# Antibody variants against a HicB-like antitoxin domain

A leucine set among glutamates on a helix is the most distinctive residue of this site on a HicB-like antitoxin of toxin-antitoxin system domain-containing protein. All structures and changes in binding described here were predicted by computation, and none was measured.

Target sequence: MEETYRFSAVVQKEGKWYVSWCPELDIASQGETIEEAIENLKEALELYLEDEDAQIPAAGQVFTTTVEVSSHAKTSHPVSS

Starting antibody Fv: VH: QVQLVQSGAEVKKPGSSVKVSCKASGGTSNRYVISWVRQAPGQGLEWMGWIITTKGKTNYAQKFQGRVIITADESSNTAYMELNSLKSEDTAVYYCAKLKVEPNEDEGGPRAEVFDIWGQGTMVTVSS VL: DIVLTQTPLSLPVSLGDQASISCRSSQSLLLLGGSYQLHWYLQKPGQSPKLLIYKVSNRFSGVPDRFSGSGSGTDFTLKISRVEAEDLGVYFCSQTLNPKSFTFGAGTKLELK

Backbone model:
Amino acid sequence: MEETYRFSAVVQKEGKWYVSWCPELDIASQGETIEEAIENLKEALELYLEDEDAQIPAAGQVFTTTVEVSSHAKTSHPVSS
Amino acid sequence: QVQLVQSGAEVKKPGSSVKVSCKASGGTSNRYVISWVRQAPGQGLEWMGWIITTKGKTNYAQKFQGRVIITADESSNTAYMELNSLKSEDTAVYYCAKLKVEPNEDEGGPRAEVFDIWGQGTMVTVSS
Amino acid sequence: DIVLTQTPLSLPVSLGDQASISCRSSQSLLLLGGSYQLHWYLQKPGQSPKLLIYKVSNRFSGVPDRFSGSGSGTDFTLKISRVEAEDLGVYFCSQTLNPKSFTFGAGTKLELK
Repeated sequence: MEETYRFSAVVQKEGKWYVSWCPELDIASQGETIEEAIENLKEALELYLEDEDAQIPAAGQVFTTTVEVSSHAKTSHPVSS
Repeated sequence: QVQLVQSGAEVKKPGSSVKVSCKASGGTSNRYVISWVRQAPGQGLEWMGWIITTKGKTNYAQKFQGRVIITADESSNTAYMELNSLKSEDTAVYYCAKLKVEPNEDEGGPRAEVFDIWGQGTMVTVSS
Repeated sequence: DIVLTQTPLSLPVSLGDQASISCRSSQSLLLLGGSYQLHWYLQKPGQSPKLLIYKVSNRFSGVPDRFSGSGSGTDFTLKISRVEAEDLGVYFCSQTLNPKSFTFGAGTKLELK
């Protein structure tokens, strides 16, 4: 039986690469573009789901937010594409 | 425990094709990711591609794109690798291997793809 | 593709020696969380390769603790604290940064002097 699963994908630029991450399964990949990183993540997830030991976490277990913290100002240089 | 059993050795002429089989048995499911890796005599390992057997989805190493066809037959738990337009440089042992995504037991960070179970290998000799 | 360079290509040893094998990557193998996607396989004479260590330092099931791995960035090392006869063969490093391209090093042959 074929099922469709929905997982979270978080993408972060690291140097010239984009790193994609699925927190639910702790699976990640990378690409030269956001789109490539997401596509590679999808393939890595598919490889995992075919593992006979694969376990699917309960739905709705990942939440994202922002938090505000105070510190002395830090110098940050713009990140170019 | 899963076992991978491959078809027997083959001798081929340049320009022909070879199709190697890899039968999986002893597992709790018929769902596998099968990868193909070759090793020329006295050389290292070279990844050729993988297939998700239940979906037929493949990825091929760029070097083999256009020459390799990886397929699977779910009913027989068998994957196949076909290599076309054979040259003497294709003389090698061809392995199938099961891809597994290992758990991250003691360290943080993402799980990794590894080849945990390998077939016995199939020698393919290409000579005139 | 990511090129993995192993040194030495041949490592003659006596039983009981400590052995050290290097793998250098053409680019960082870092993925999220400080995780490096570098693995080691052993191919004993006449056998198929077998997984030895994954993600730099994690021993696969059944692998003796005399095998250890270390490294970061582009430089990785496999060590055998006391070589036994069953450890002889060819060691390969492997990388799996993304599912579209897996590569192996050329191998290091561990052999008796």

The prefixes H: and L: mark the antibody's heavy and light chains, each numbered sequentially, and unprefixed residues belong to the target. Each variant was made from and compared with the template, the best design up to that point. The starting design could not be placed reliably on the target.

## 1. H:R31->K

This CDR-H1 swap left predicted affinity about unchanged, and the starting design remained the template. The positive charge was conserved, and neither version settled into a dependable binding mode.

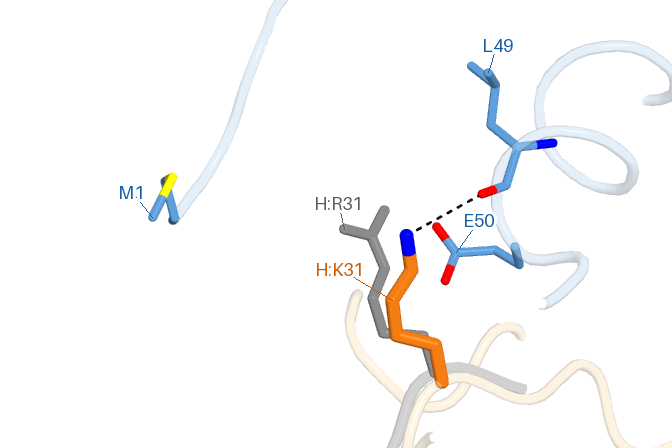
H:R31->K near M1, L49 and E50, with the old side chain gray, the new one orange and target residues blue. Dashes in these pictures mark polar contacts in a single prediction; the discussion ignores those that don't recur across predictions.

## 2. H:T54->Y/L:P99->S

The variant ranked about level with the template and was not kept. With an aromatic ring added to CDR-H2 and a proline removed from CDR-L3, the antibody's position remained uncertain.

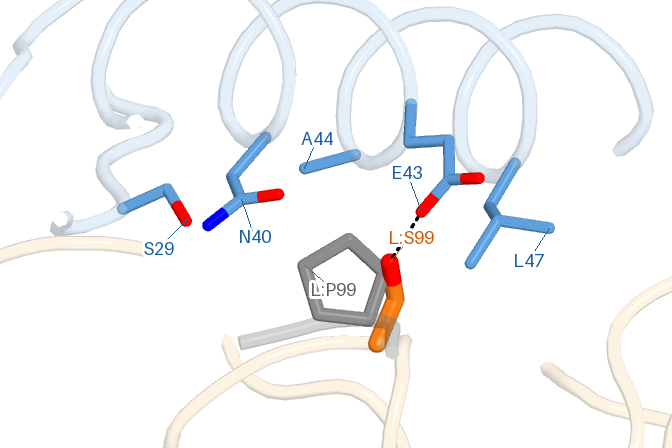
L:P99->S with S29, N40, E43, A44 and L47.

## 3. H:R31->Q/H:W50->F/H:L99->I/L:L97->K

Predicted affinity fell, and these swaps were discarded. They spanned all three heavy-chain loops and CDR-L3, and without a reliable complex the loss could not be traced to any one.

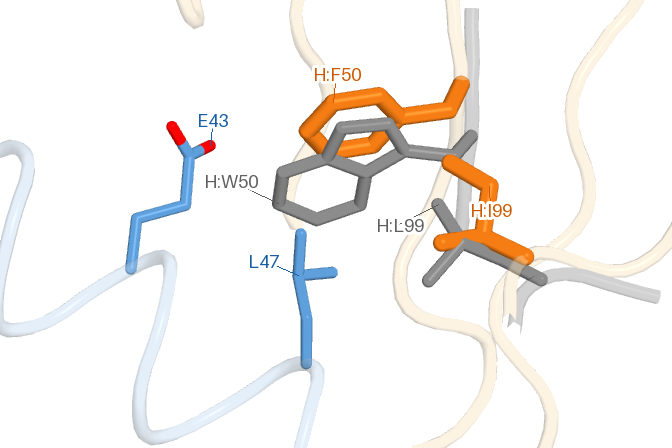
H:W50->F and H:L99->I with E43 and L47.

## 4. H:P110->N

This variant ranked worse and was dropped. Asparagine is more polar and flexible than proline and may have loosened CDR-H3, but there were no trustworthy contacts to explain the result.

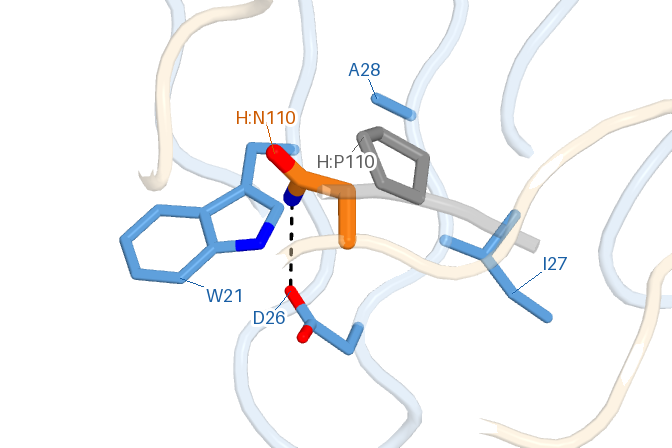
H:P110->N with W21, D26, I27 and A28.

## 5. H:S29->T/H:V101->A

The pair was expected to give a weaker binder and was rejected. CDR-H1 gained a methyl group while CDR-H3 lost hydrophobic bulk. The complex was still too uncertain to interpret.

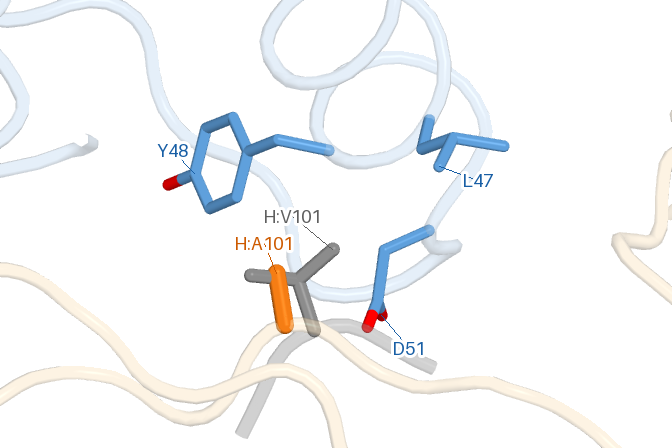
H:V101->A with L47, Y48 and D51.

## 6. H:R111->K

Predicted affinity rose, and this variant became the template. Where arginine had given no dependable placement, lysine in CDR-H3 hydrogen-bonded to the backbone of L25 and lay against I27 and Y48. Its own backbone paired with that of D26, on a target strand.

Since the charge was conserved, the gain probably came from shape. Lysine's compact amine may reach the L25 backbone where arginine's broad guanidinium group fits poorly.

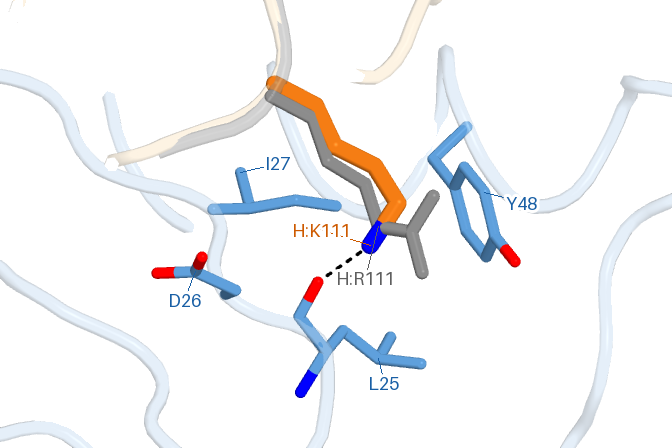
H:R111->K with L25, D26, I27 and Y48.

## 7. H:T54->S/H:K55->L

This CDR-H2 variant ranked better and replaced the template. H:T54 had hydrogen-bonded to E50, and serine kept that interaction while adding one through its backbone. The neighbouring H:T53 also began to bond to E50 through both backbone and side chain. Leucine exchanged the H:K55 salt bridge to E46 for packing against E2 and E46, and L:K100 lost contact with E43.

Closer hydrogen bonding around the E50 carboxylate plausibly outweighed the lost salt bridge, although neither swap was tested alone.

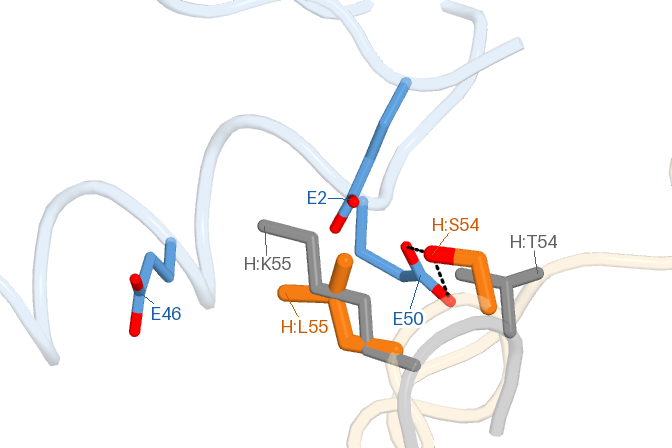
H:K55->L and H:T54->S with E2, E46 and E50.

## 8. L:L97->F

Predicted affinity was lower, so the template stood. Like leucine, phenylalanine rested against Q30. It added a backbone hydrogen bond there, and L:L31 reached Q30 too. However, L:N98 left N40, and L:P99 left E43 and A44. The larger ring may have shifted CDR-L3 away from the helix.

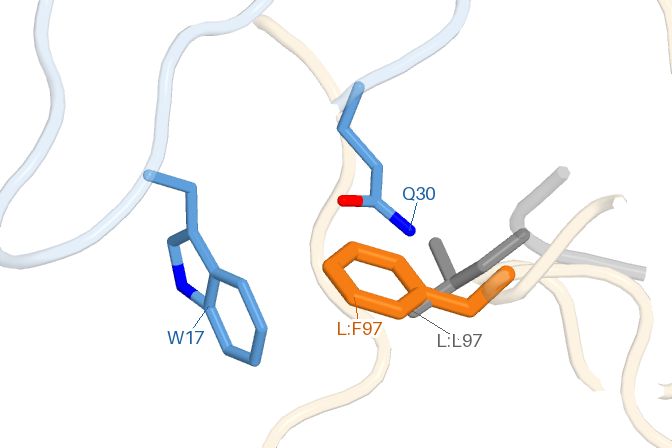
L:L97->F with W17 and Q30.

## 9. H:K111->L

The variant was expected to be a weaker binder and was set aside. Lysine's contacts with L25, D26, I27 and Y48 gave way to an uncertain placement of the antibody. Leucine offers hydrophobic surface but no side-chain hydrogen-bond donor. Together with the arginine result, this suggested that the position needed both lysine's slender shape and its amine.

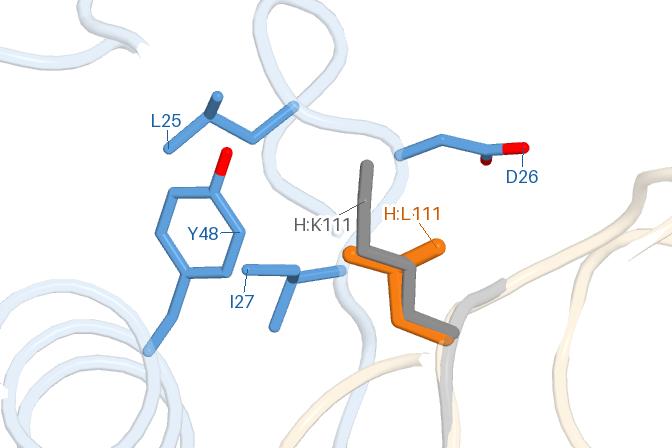
H:K111->L with L25, D26, I27 and Y48.

## 10. H:T28->Y/H:S29->P/H:K57->R/H:E113->L

These swaps ranked worse and were not retained. In CDR-H1, tyrosine only grazed E52, as threonine had, while proline lost serine's packing on that residue. In CDR-H2, arginine preserved the salt bridges to E43 and E46 but packed against E46 instead of E43.

H:L113 settled against L47, which glutamate had only brushed. H:K100 gained a salt bridge to D53, and L:K100 regained E43. Proline may have distorted CDR-H1, but the contacts did not clearly explain the decline.

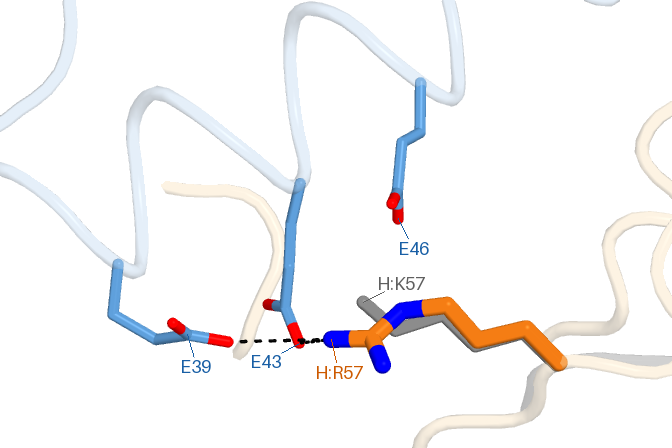
H:K57->R with E39, E43 and E46.

## 11. H:L55->S/H:P110->R/H:K111->E/L:L97->H

Predicted affinity fell sharply, and the template was unchanged. The antibody could no longer be placed reliably. The replaced residues had contacted E2 and E46 (H:L55), I27 and A28 (H:P110), L25 to I27 and Y48 (H:K111), and Q30 (L:L97).

Glutamate at H:111 was a likely contributor, since it put a negative charge near D26 and could not donate a side-chain hydrogen bond to L25. The other swaps removed hydrophobic surface and may have shared the blame.

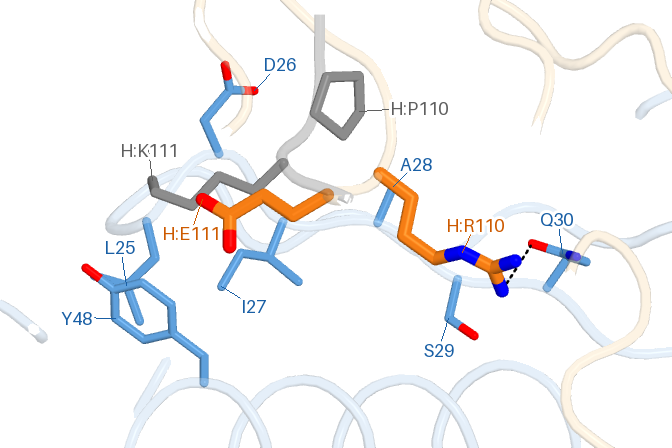
H:K111->E and H:P110->R with L25, D26, I27, A28, S29, Q30 and Y48.

## 12. H:S29->N/H:L99->V/H:P110->F/L:L31->M

The variant ranked worse and was abandoned. Phenylalanine extended proline's contact with I27 and A28 to W21 and D26, while methionine in CDR-L1 kept leucine's contact with A28 and S29. H:K100 reached D51 and D53, and H:E113 packed against L47.

Against these gains, asparagine scarcely reached E52, the shorter valine lost hold of L47, and L:N98 left N40. Those losses may have outweighed the broader aromatic contact, though no single cause was isolated.

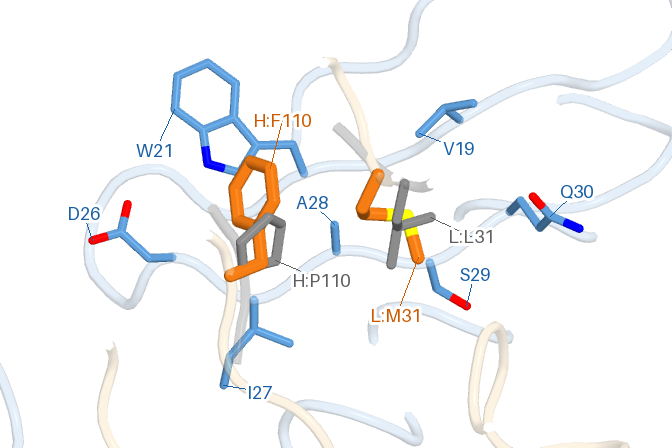
H:P110->F and L:L31->M with V19, W21, D26, I27, A28, S29 and Q30.

## 13. L:N98->T

This swap was expected to give a stronger binder and was carried forward. Asparagine had rested on N40, whereas threonine lay against Q30, and L:K100 recovered its packing on E43. The small, branched side chain may have seated CDR-L3 better between strand and helix.

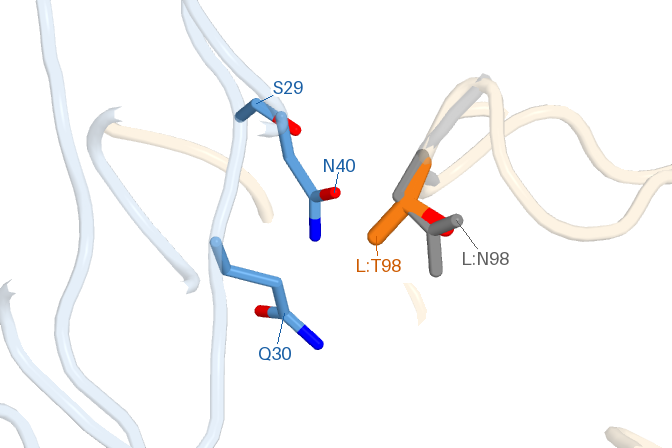
L:N98->T with S29, Q30 and N40.

## 14. H:L99->I/H:E113->I/L:G33->K/L:L97->I

Predicted affinity was higher, and all four swaps entered the template. H:I113 packed against L47, where glutamate had made only glancing contact with A44 and L47, and H:V101 gained I27. Conversely, H:I99 made less contact with L47 than leucine had. L:I97 stayed on Q30, and L:K33, like glycine, had no stable partner.

Replacing a carboxylate with a hydrophobic group beside L47 made chemical sense on this acidic target. It could not take sole credit, however, and a similar swap had been part of the lower-ranked variant 10.

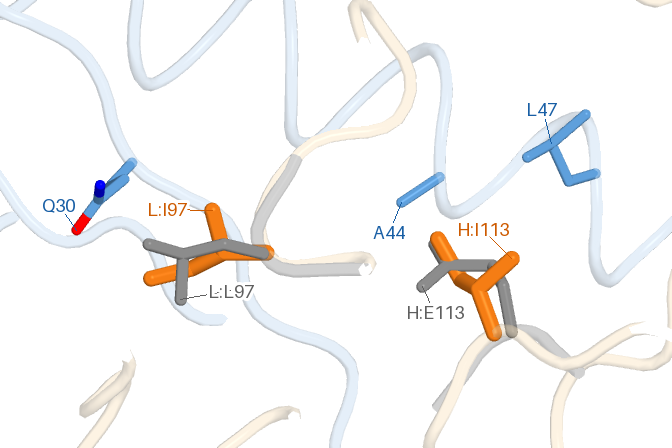
L:L97->I and H:E113->I with Q30, A44 and L47.

## 15. H:P110->I

Predicted affinity held about steady, so proline stayed. Isoleucine kept the contacts with I27 and A28 and added D26. This suggested that another nonpolar side chain could serve here, with little gained from the extra reach.

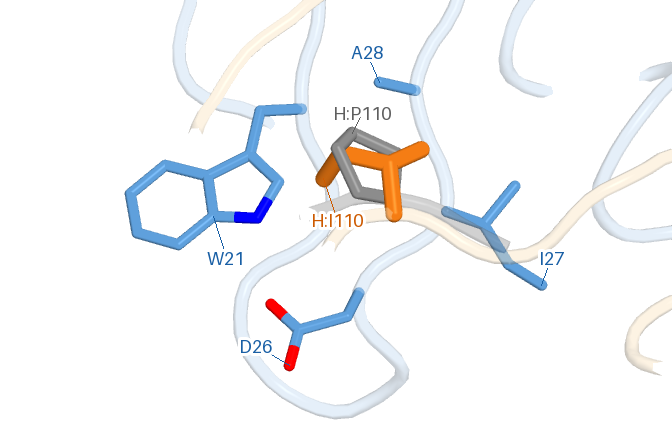
H:P110->I with W21, D26, I27 and A28.

## What the predictions favored

Variant 14 was the best design overall. It ranked far better than the start, with moderate confidence in its modelled interface.

Final Fv: VH: QVQLVQSGAEVKKPGSSVKVSCKASGGTSNRYVISWVRQAPGQGLEWMGWIITSLGKTNYAQKFQGRVIITADESSNTAYMELNSLKSEDTAVYYCAKIKVEPNEDEGGPKAIVFDIWGQGTMVTVSS VL: DIVLTQTPLSLPVSLGDQASISCRSSQSLLLLKGSYQLHWYLQKPGQSPKLLIYKVSNRFSGVPDRFSGSGSGTDFTLKISRVEAEDLGVYFCSQTITPKSFTFGAGTKLELK

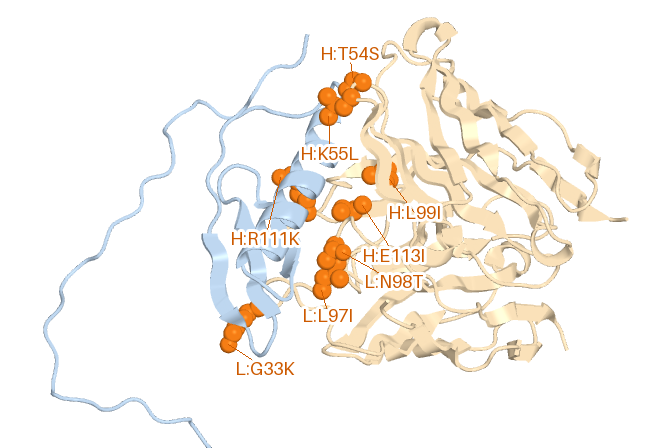
The final complex, with the target pale blue, the antibody pale orange and side chains that differ from the start as orange spheres.

The predictions most clearly favored lysine at H:111, against L25, D26, I27 and Y48. They also favored nonpolar cover for L47, supplied by H:V33, H:W50, H:I52, H:V101 and H:I113. Around that patch, the small hydroxyl residues H:T53 and H:S54 hydrogen-bonded to E50. Lysines met other acidic groups, with H:K57 at E43 and E46, H:K100 at D51, and L:K100 at E39 and E43.

Along the strands, the preferred design placed nonpolar residues at H:110, L:31 and L:32, covering I27, A28, V19 and W21. Beside Q30 it used an aliphatic residue at L:97 and threonine at L:98.

The predictions argued against replacing H:K111, putting asparagine at H:110 or placing phenylalanine at L:97. Less certainly, they discouraged shortening the hydrophobic residues around L47 and added contacts that came at the cost of CDR-L3's hold on the helix.